# Editing a minibinder against a Capnocytophaga immunity protein

The target was the immunity protein 45 domain-containing protein from Capnocytophaga.

Target sequence: MNKLKINVVTLKEDEYLIRDSIRFENCSYLQLLIDYEDIATYPDFEDMLIVPSELCKSSLQTGEYLLFTCACGVADDGGWSKIKVTHSEAIVQWDFLRGKPYCFKFSKENYLKEIQIINKKSYTFIPKEIIFPEI

Starting minibinder: MDESDERREWRRRRRELVRRLKKLIKELKEESGSRGSREPLLKVDVDRSFSKYYVELVANSLAKNLGLKSIRVEIRR

The two are predicted to dock like this:
């Protein structure tokens, strides 16, 4: 069973983040740790941003969700695609549909609890706009 | 090509684009450094593997990092 941890990182006026060569200031983004490792350190997830609204939706039911996208918000930039999120009795499972070698399984309790942080405050999240992949 | 290969190729192409944009923006800054009254216009040829939206965001980020207040971007395909 994988352990999920979600942090909201808020960039203050003198702080910035660079992802996909885009500079962000005065905003918030999600940091996602799987088994205590920031997933952004994996080459397959370098420079991505997590889509907070899609992650929230993924906690409600089985479906396909654009959990990760280009820092610009356009999923086709960088080849980002939807992830299959499957809910069973006690487990939420992530399956990557386009050949990434990951399958993550979280306890439903861990998944639901961590996702609650996204709505704890009124954050100004990046990416600001989401354009879904064509297919 | 699998998604991991697509990501690696994307990063390679992005690095090349960034190098090109940095050079053009530095030249633009030198040309407009003391004038100040008009927003500089960056003209760049970029193939369709990059969305116009992506190129505009990167160019403006690089311009800000180089001390330009703002730029206009004209992308030619």

All structures and outcomes here are computed predictions, untested by experiment.

## The helices facing target Asp20, Ser21 and Ile22

The first variant combined D2H, E6W and V58N. Binder Asp2 had no steady partner, Glu6 in helix 1 formed a salt bridge with target Arg98, and Val58 in helix 2 rested on target Ser21. The modelled interaction became much weaker. No reliable pose emerged, though polar asparagine may suit valine's packing site poorly.

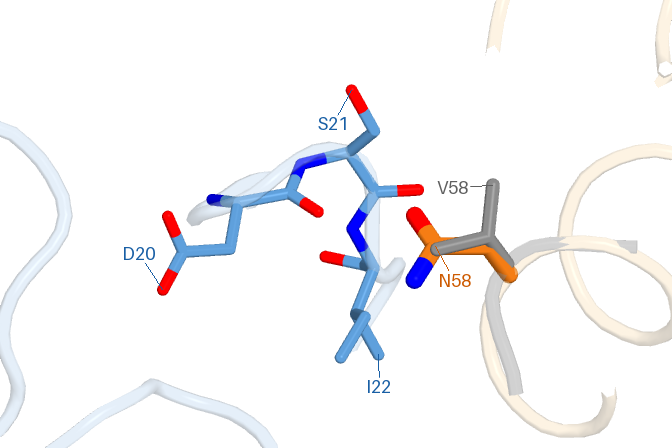
V58N on the parent's pose, with the old side chain gray, the new orange, and target Asp20, Ser21 and Ile22 blue. The close-ups each come from a single predicted structure, whose polar contacts are dashed; some don't hold up in repeat predictions, and the text doesn't count them.

Next came W10Y, R11Q and L57V. The tryptophan lay against target Asp77 and Gly78, the arginine bonded to target Glu46 and the Pro43 backbone, and the leucine covered target Ile22 and Cys72. Together the edits weakened the predicted interaction. The binder's placement became uncertain, perhaps because smaller side chains sacrificed packing and glutamine removed a charge.

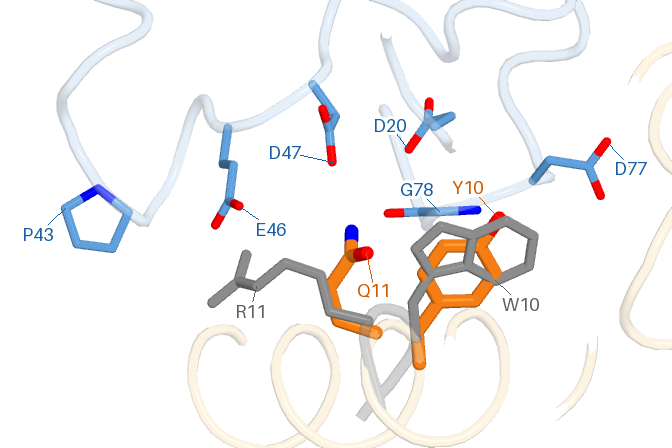
W10Y and R11Q on the parent's pose, near target Glu46 and Asp77.

R14K and F50A changed an arginine paired with target Asp20 and Asp47, and a loop phenylalanine grazing target Asp77. The modelled interaction was weaker. Lysine kept the charge and the ring had touched little, so the contacts offered no clear explanation.

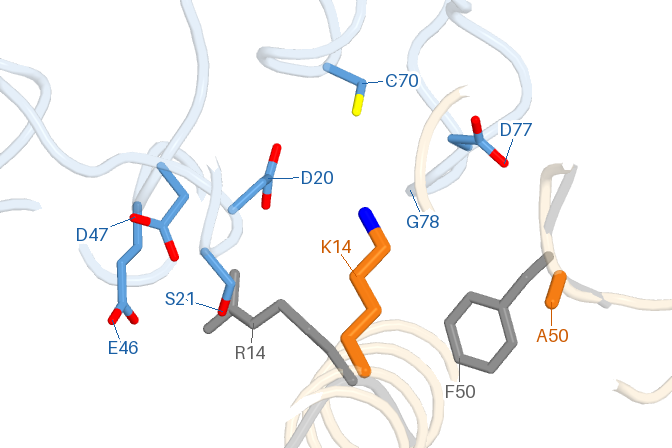
R14K and F50A on the parent's pose, near target Asp20, Asp47 and Asp77.

R14Q replaced the same arginine, while K64M replaced a lysine brushing target Arg23 and Glu25. This gave a much weaker predicted interaction and no dependable pose. Losing the positive charge between two aspartates was a plausible cause.

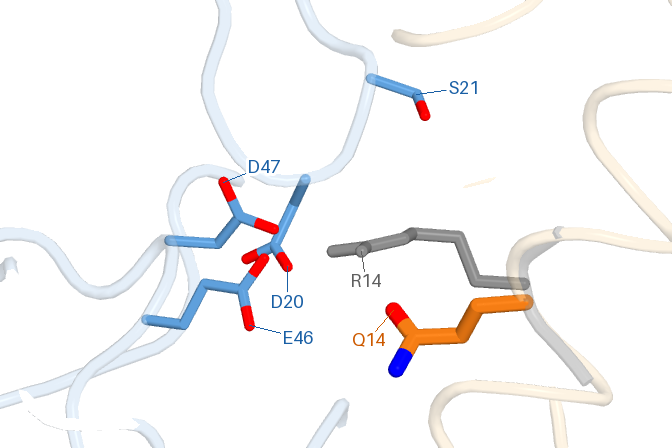
R14Q on the parent's pose, near target Asp20 and Asp47.

R14P altered that arginine again, alongside V18A at a valine just reaching target Ser21. The interaction weakened in the model, leaving the arrangement unclear. Proline cannot form salt bridges and may also have distorted helix 1.

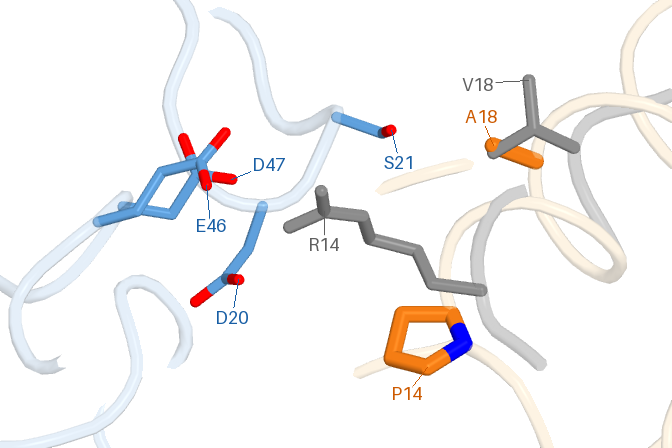
R14P and V18A on the parent's pose, near target Asp20, Ser21 and Asp47.

## Helix 2 and the target's Cys72 loop

W10I, Y53R and Y54L exchanged three binder aromatics. Trp10 lay on target Asp77 and Gly78, and Tyr53 on target Val74. Tyr54 hydrogen-bonded to the target's Asp20 backbone while nestling among its Ile22, Cys70, Cys72 and Asp77. The computed interaction was far weaker. Without a settled pose, lost ring packing was only a possible explanation.

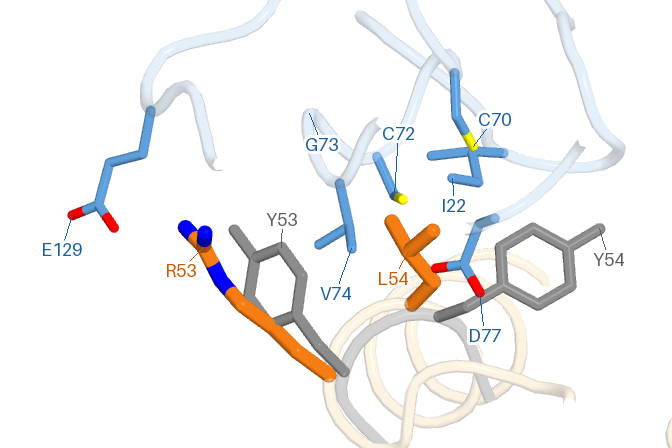
Y54L and Y53R on the parent's pose, near target Ile22, Cys72 and Val74.

Another variant joined R14K, D45N and Y53R. Binder Arg14 bridged target Asp20 and Asp47, Asp45 on the binder's first strand had no lasting contact, and binder Tyr53 leaned on target Val74. The modelled interaction got stronger, and this became the parent.

In a shifted pose, binder Arg53 formed a salt bridge with target Glu129 and a hydrogen bond to the target's Cys72 backbone. Binder Lys14 kept only target Asp20, Asn45 remained free of the target, and binder Arg7 gained a salt bridge with target Asp44. Arginine's reach to a new acidic partner probably helped at position 53, although no edit was isolated.

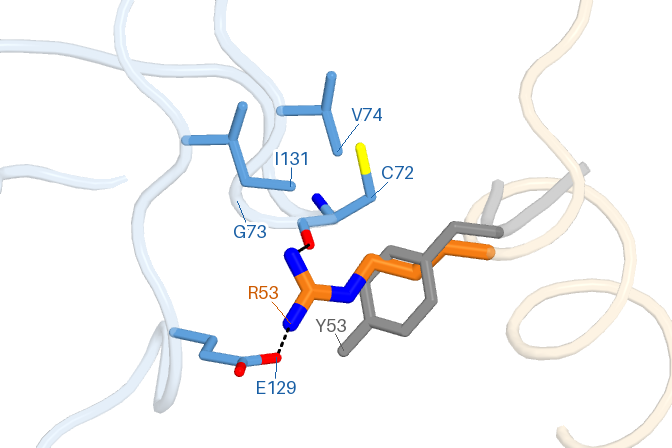
Y53R beside target Cys72, Val74, Glu129 and Ile131.

K14N, Y54F and K64Y followed. Binder Lys14 paired with target Asp20, binder Tyr54 hydrogen-bonded to that aspartate's side chain and backbone, and binder Lys64 skimmed target Arg23 and Glu25. The predicted interaction weakened sharply. No clear pose remained, possibly because removing both the charge and the hydroxyl left target Asp20 unsatisfied.

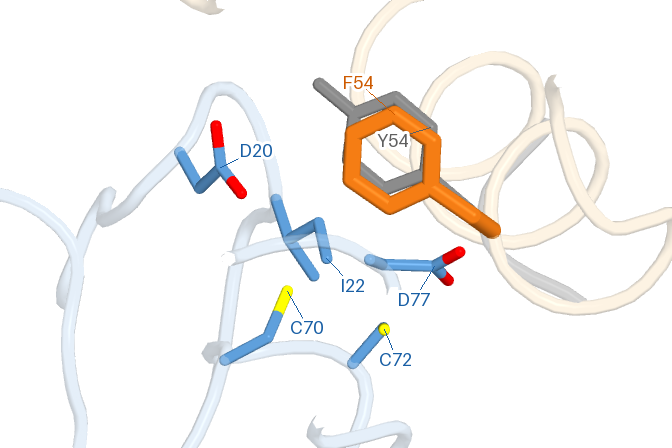
Y54F on the parent's pose, near target Asp20, Ile22 and Cys72.

## The start of helix 1

E6R and E9R reversed two binder glutamates, neither in steady contact with the target in this parent. The result was a much stronger modelled interaction, and both edits were carried forward.

Binder Arg6 now lay against target Gly79 and hydrogen-bonded to its backbone, despite the like charge of target Arg98 nearby. Binder Arg9 found no partner. Binder Trp10 gained packing on target Asp76 and Gly78, while binder Arg7 traded its salt bridge for packing on target Trp80. The gain may have reflected these contacts, a better charge match to a largely acidic surface, or both.

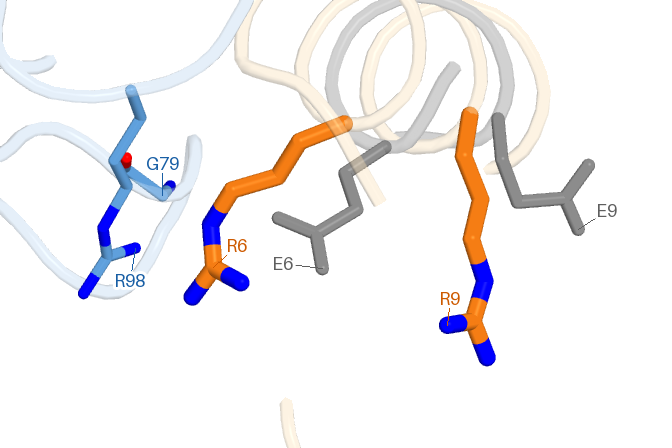
E6R and E9R near target Gly79 and Arg98, with the old binder laid onto the new pose.

## Helix 2 and the loop before it

F50M, R53H and N65R were then combined. The phenylalanine grazed target Asp77, the arginine engaged target Cys72, Val74, Glu129 and Ile131, and the asparagine hydrogen-bonded to target Arg23. The computed interaction became far weaker. Binder His53 retained only target Cys72, Met50 had no steady target contact, and Arg65 rested on target Ile18. Histidine, shorter and mostly neutral, lost the salt bridge, which likely contributed.

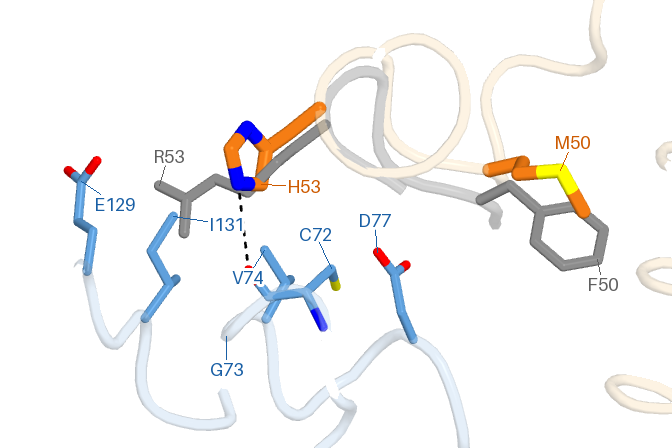
R53H and F50M beside target Cys72, Asp77 and Glu129.

S4R, R53V and V58N replaced a serine hydrogen-bonded to target Asp44, the arginine paired with target Glu129, and a valine against target Ser21 and Ile22. They greatly weakened the modelled interaction. The pose was unresolved, but valine's inability to reproduce arginine's polar bonds may have mattered.

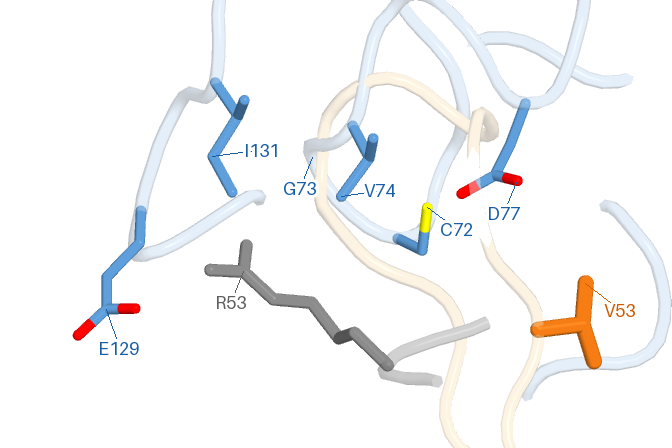
R53V on the parent's pose, near target Cys72 and Glu129.

F50N changed the ring beside target Asp77, together with S61L and N65E. Binder Ser61 fitted against target Ile22 and Arg23, bonding to the latter's backbone, and binder Asn65 also bonded to that arginine. A much weaker predicted interaction followed, without a trustworthy pose. Leucine lacks serine's hydroxyl and may have been too bulky there.

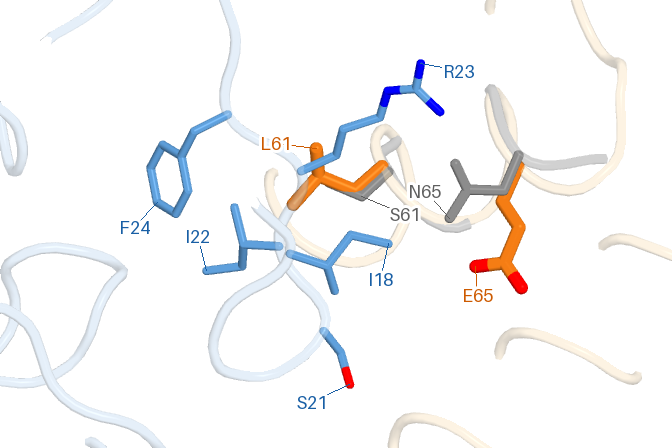
S61L and N65E on the parent's pose, near target Ile22 and Arg23.

## Helix 1 from target Arg98 to Asp20

E3K, R6K and K64Q altered a glutamate resting on target Arg98, the arginine bonded to target Gly79, and a lysine now salt-bridged to target Glu25. In the model, the interaction was much weaker. Binder Lys3 still touched target Arg98, and binder Gln64 hydrogen-bonded to target Glu25, but binder Lys6 lost contact. This suggested that position 6 needed arginine's guanidinium group as well as its charge, though the other edits could share the blame.

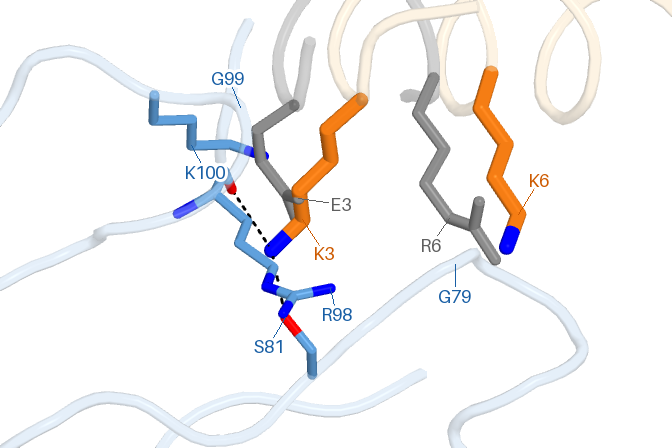
E3K and R6K beside target Gly79, Arg98 and Lys100.

D2V and K14E replaced an aspartate brushing target Gly99 and the lysine linking target Asp20 with the Asp77 backbone. The modelled interaction weakened greatly. The binder could not be placed reliably, plausibly because glutamate repelled those aspartates.

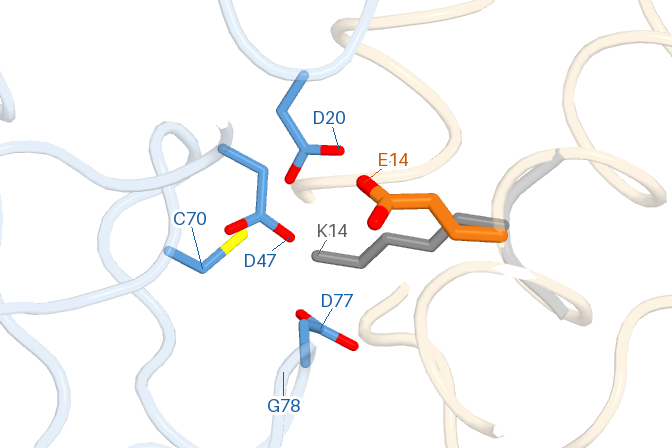
K14E on the parent's pose, near target Asp20, Asp47 and Asp77.

S4K, R6H and K14F changed residues bonded to target Asp44, Gly79 and Asp20, respectively. The predicted interaction came out far weaker. The binder adopted a different pose, with its Lys4 and His6 disengaged and its Phe14 against target Val74 and Pro133. The original polar contacts had probably helped hold helix 1 in register.

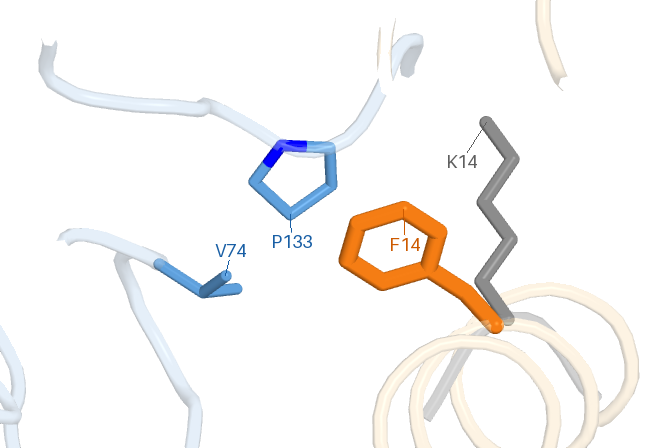
K14F near target Val74 and Pro133, with the old binder laid onto the new pose.

## Around binder Tyr54

E3M, Y54Q and S61N replaced the glutamate on target Arg98, the tyrosine bonded to target Asp20, and the serine against target Ile22 and Arg23. The computed interaction was much weaker and the pose uncertain. Glutamine can hydrogen-bond, but probably could not fill the ring's place.

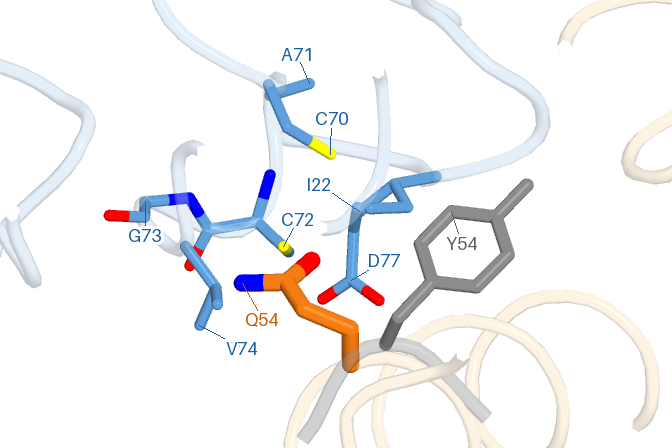
Y54Q on the parent's pose, near target Ile22, Cys70 and Cys72.

K14R, F50R and Y54M changed the lysine and tyrosine holding target Asp20, plus the phenylalanine near target Asp77. The modelled interaction lost much of its strength, and no convincing pose appeared. Methionine offers neither ring nor hydroxyl, making it a reasonable suspect.

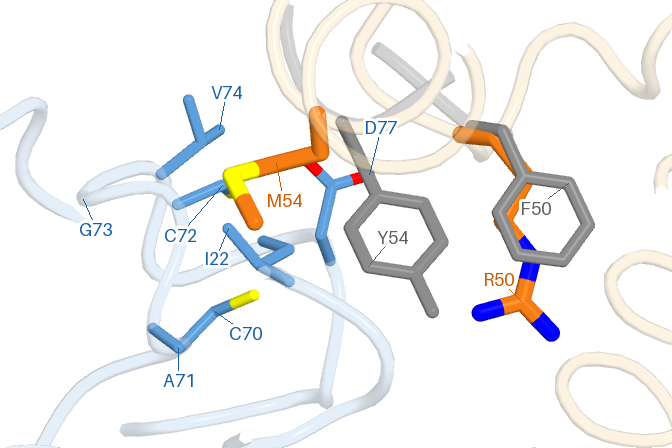
Y54M and F50R on the parent's pose, near target Cys72, Val74 and Asp77.

S51P and R53A replaced a loop serine, bonded to target Asp77 through both backbone and side chain, and the arginine reaching target Glu129. The predicted interaction was far weaker, with no defined pose. Proline lacks the amide hydrogen and hydroxyl, and alanine the charge, so both anchors were probably lost.

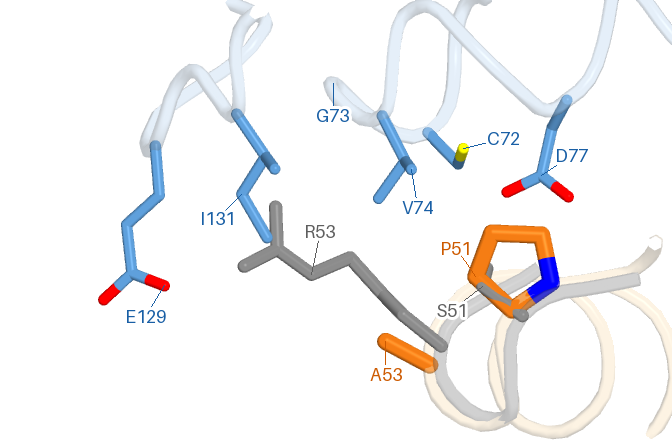
R53A and S51P on the parent's pose, near target Asp77 and Glu129.

R7K, Y54Q and K64N altered the arginine on target Trp80, the tyrosine among target Asp20, Ile22 and Cys72, and the lysine paired with target Glu25. They left the modelled interaction much weaker and the placement doubtful. Every variant lacking binder Tyr54 had fared badly, suggesting that it mattered, although it was never changed alone.

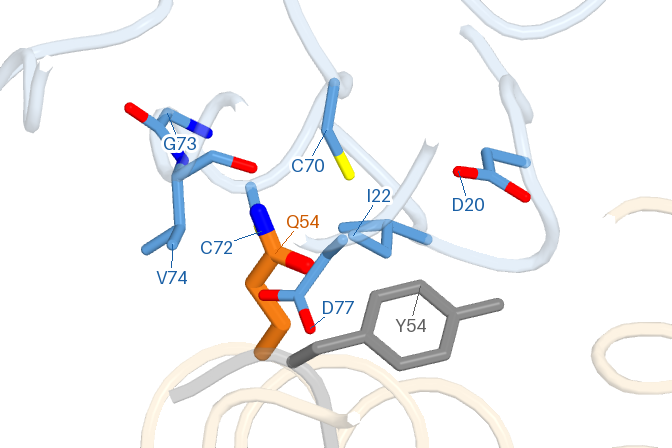
Y54Q on the parent's pose, near target Asp20, Ile22 and Cys72.

## What the target wants

The best design carried E6R, E9R, R14K, D45N and Y53R, and its predicted interaction was much stronger than the starting design's.

Final sequence: MDESDRRRRWRRRKRELVRRLKKLIKELKEESGSRGSREPLLKVNVDRSFSKRYVELVANSLAKNLGLKSIRVEIRR

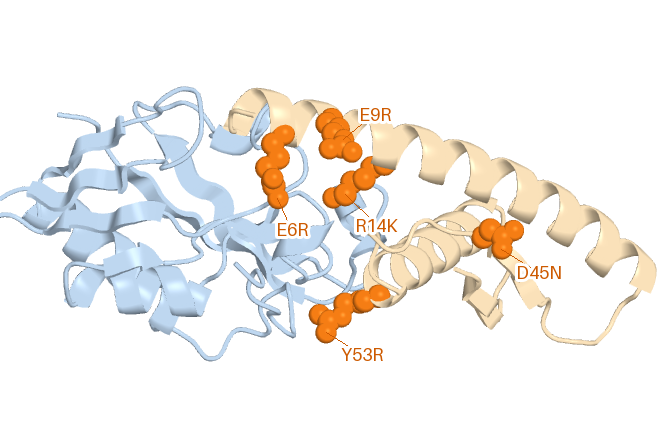
The final complex, with the target pale blue, the binder pale orange and the changed side chains as orange spheres.

The predictions favored a positively charged helix 1 against the target's acidic surface. That meant arginine at binder position 6 for target Gly79, tryptophan at 10 over target Asp76 to Gly78, arginine at 11 for target Asp44, and a positive side chain at 14 for target Asp20.

In and before helix 2, they favored serine at 51 for target Asp77, arginine at 53 for target Glu129, and tyrosine at 54 for both packing and hydrogen bonding. Nonpolar residues at 57 and 58 and a small serine at 61 covered target Ile22.

Because edits always came in groups, these preferences remain inferences. The models argued against neutral or acidic residues at binder position 14, shorter substitutes for the arginines at 6 and 53, proline at 51, and any of the tested replacements for Tyr54.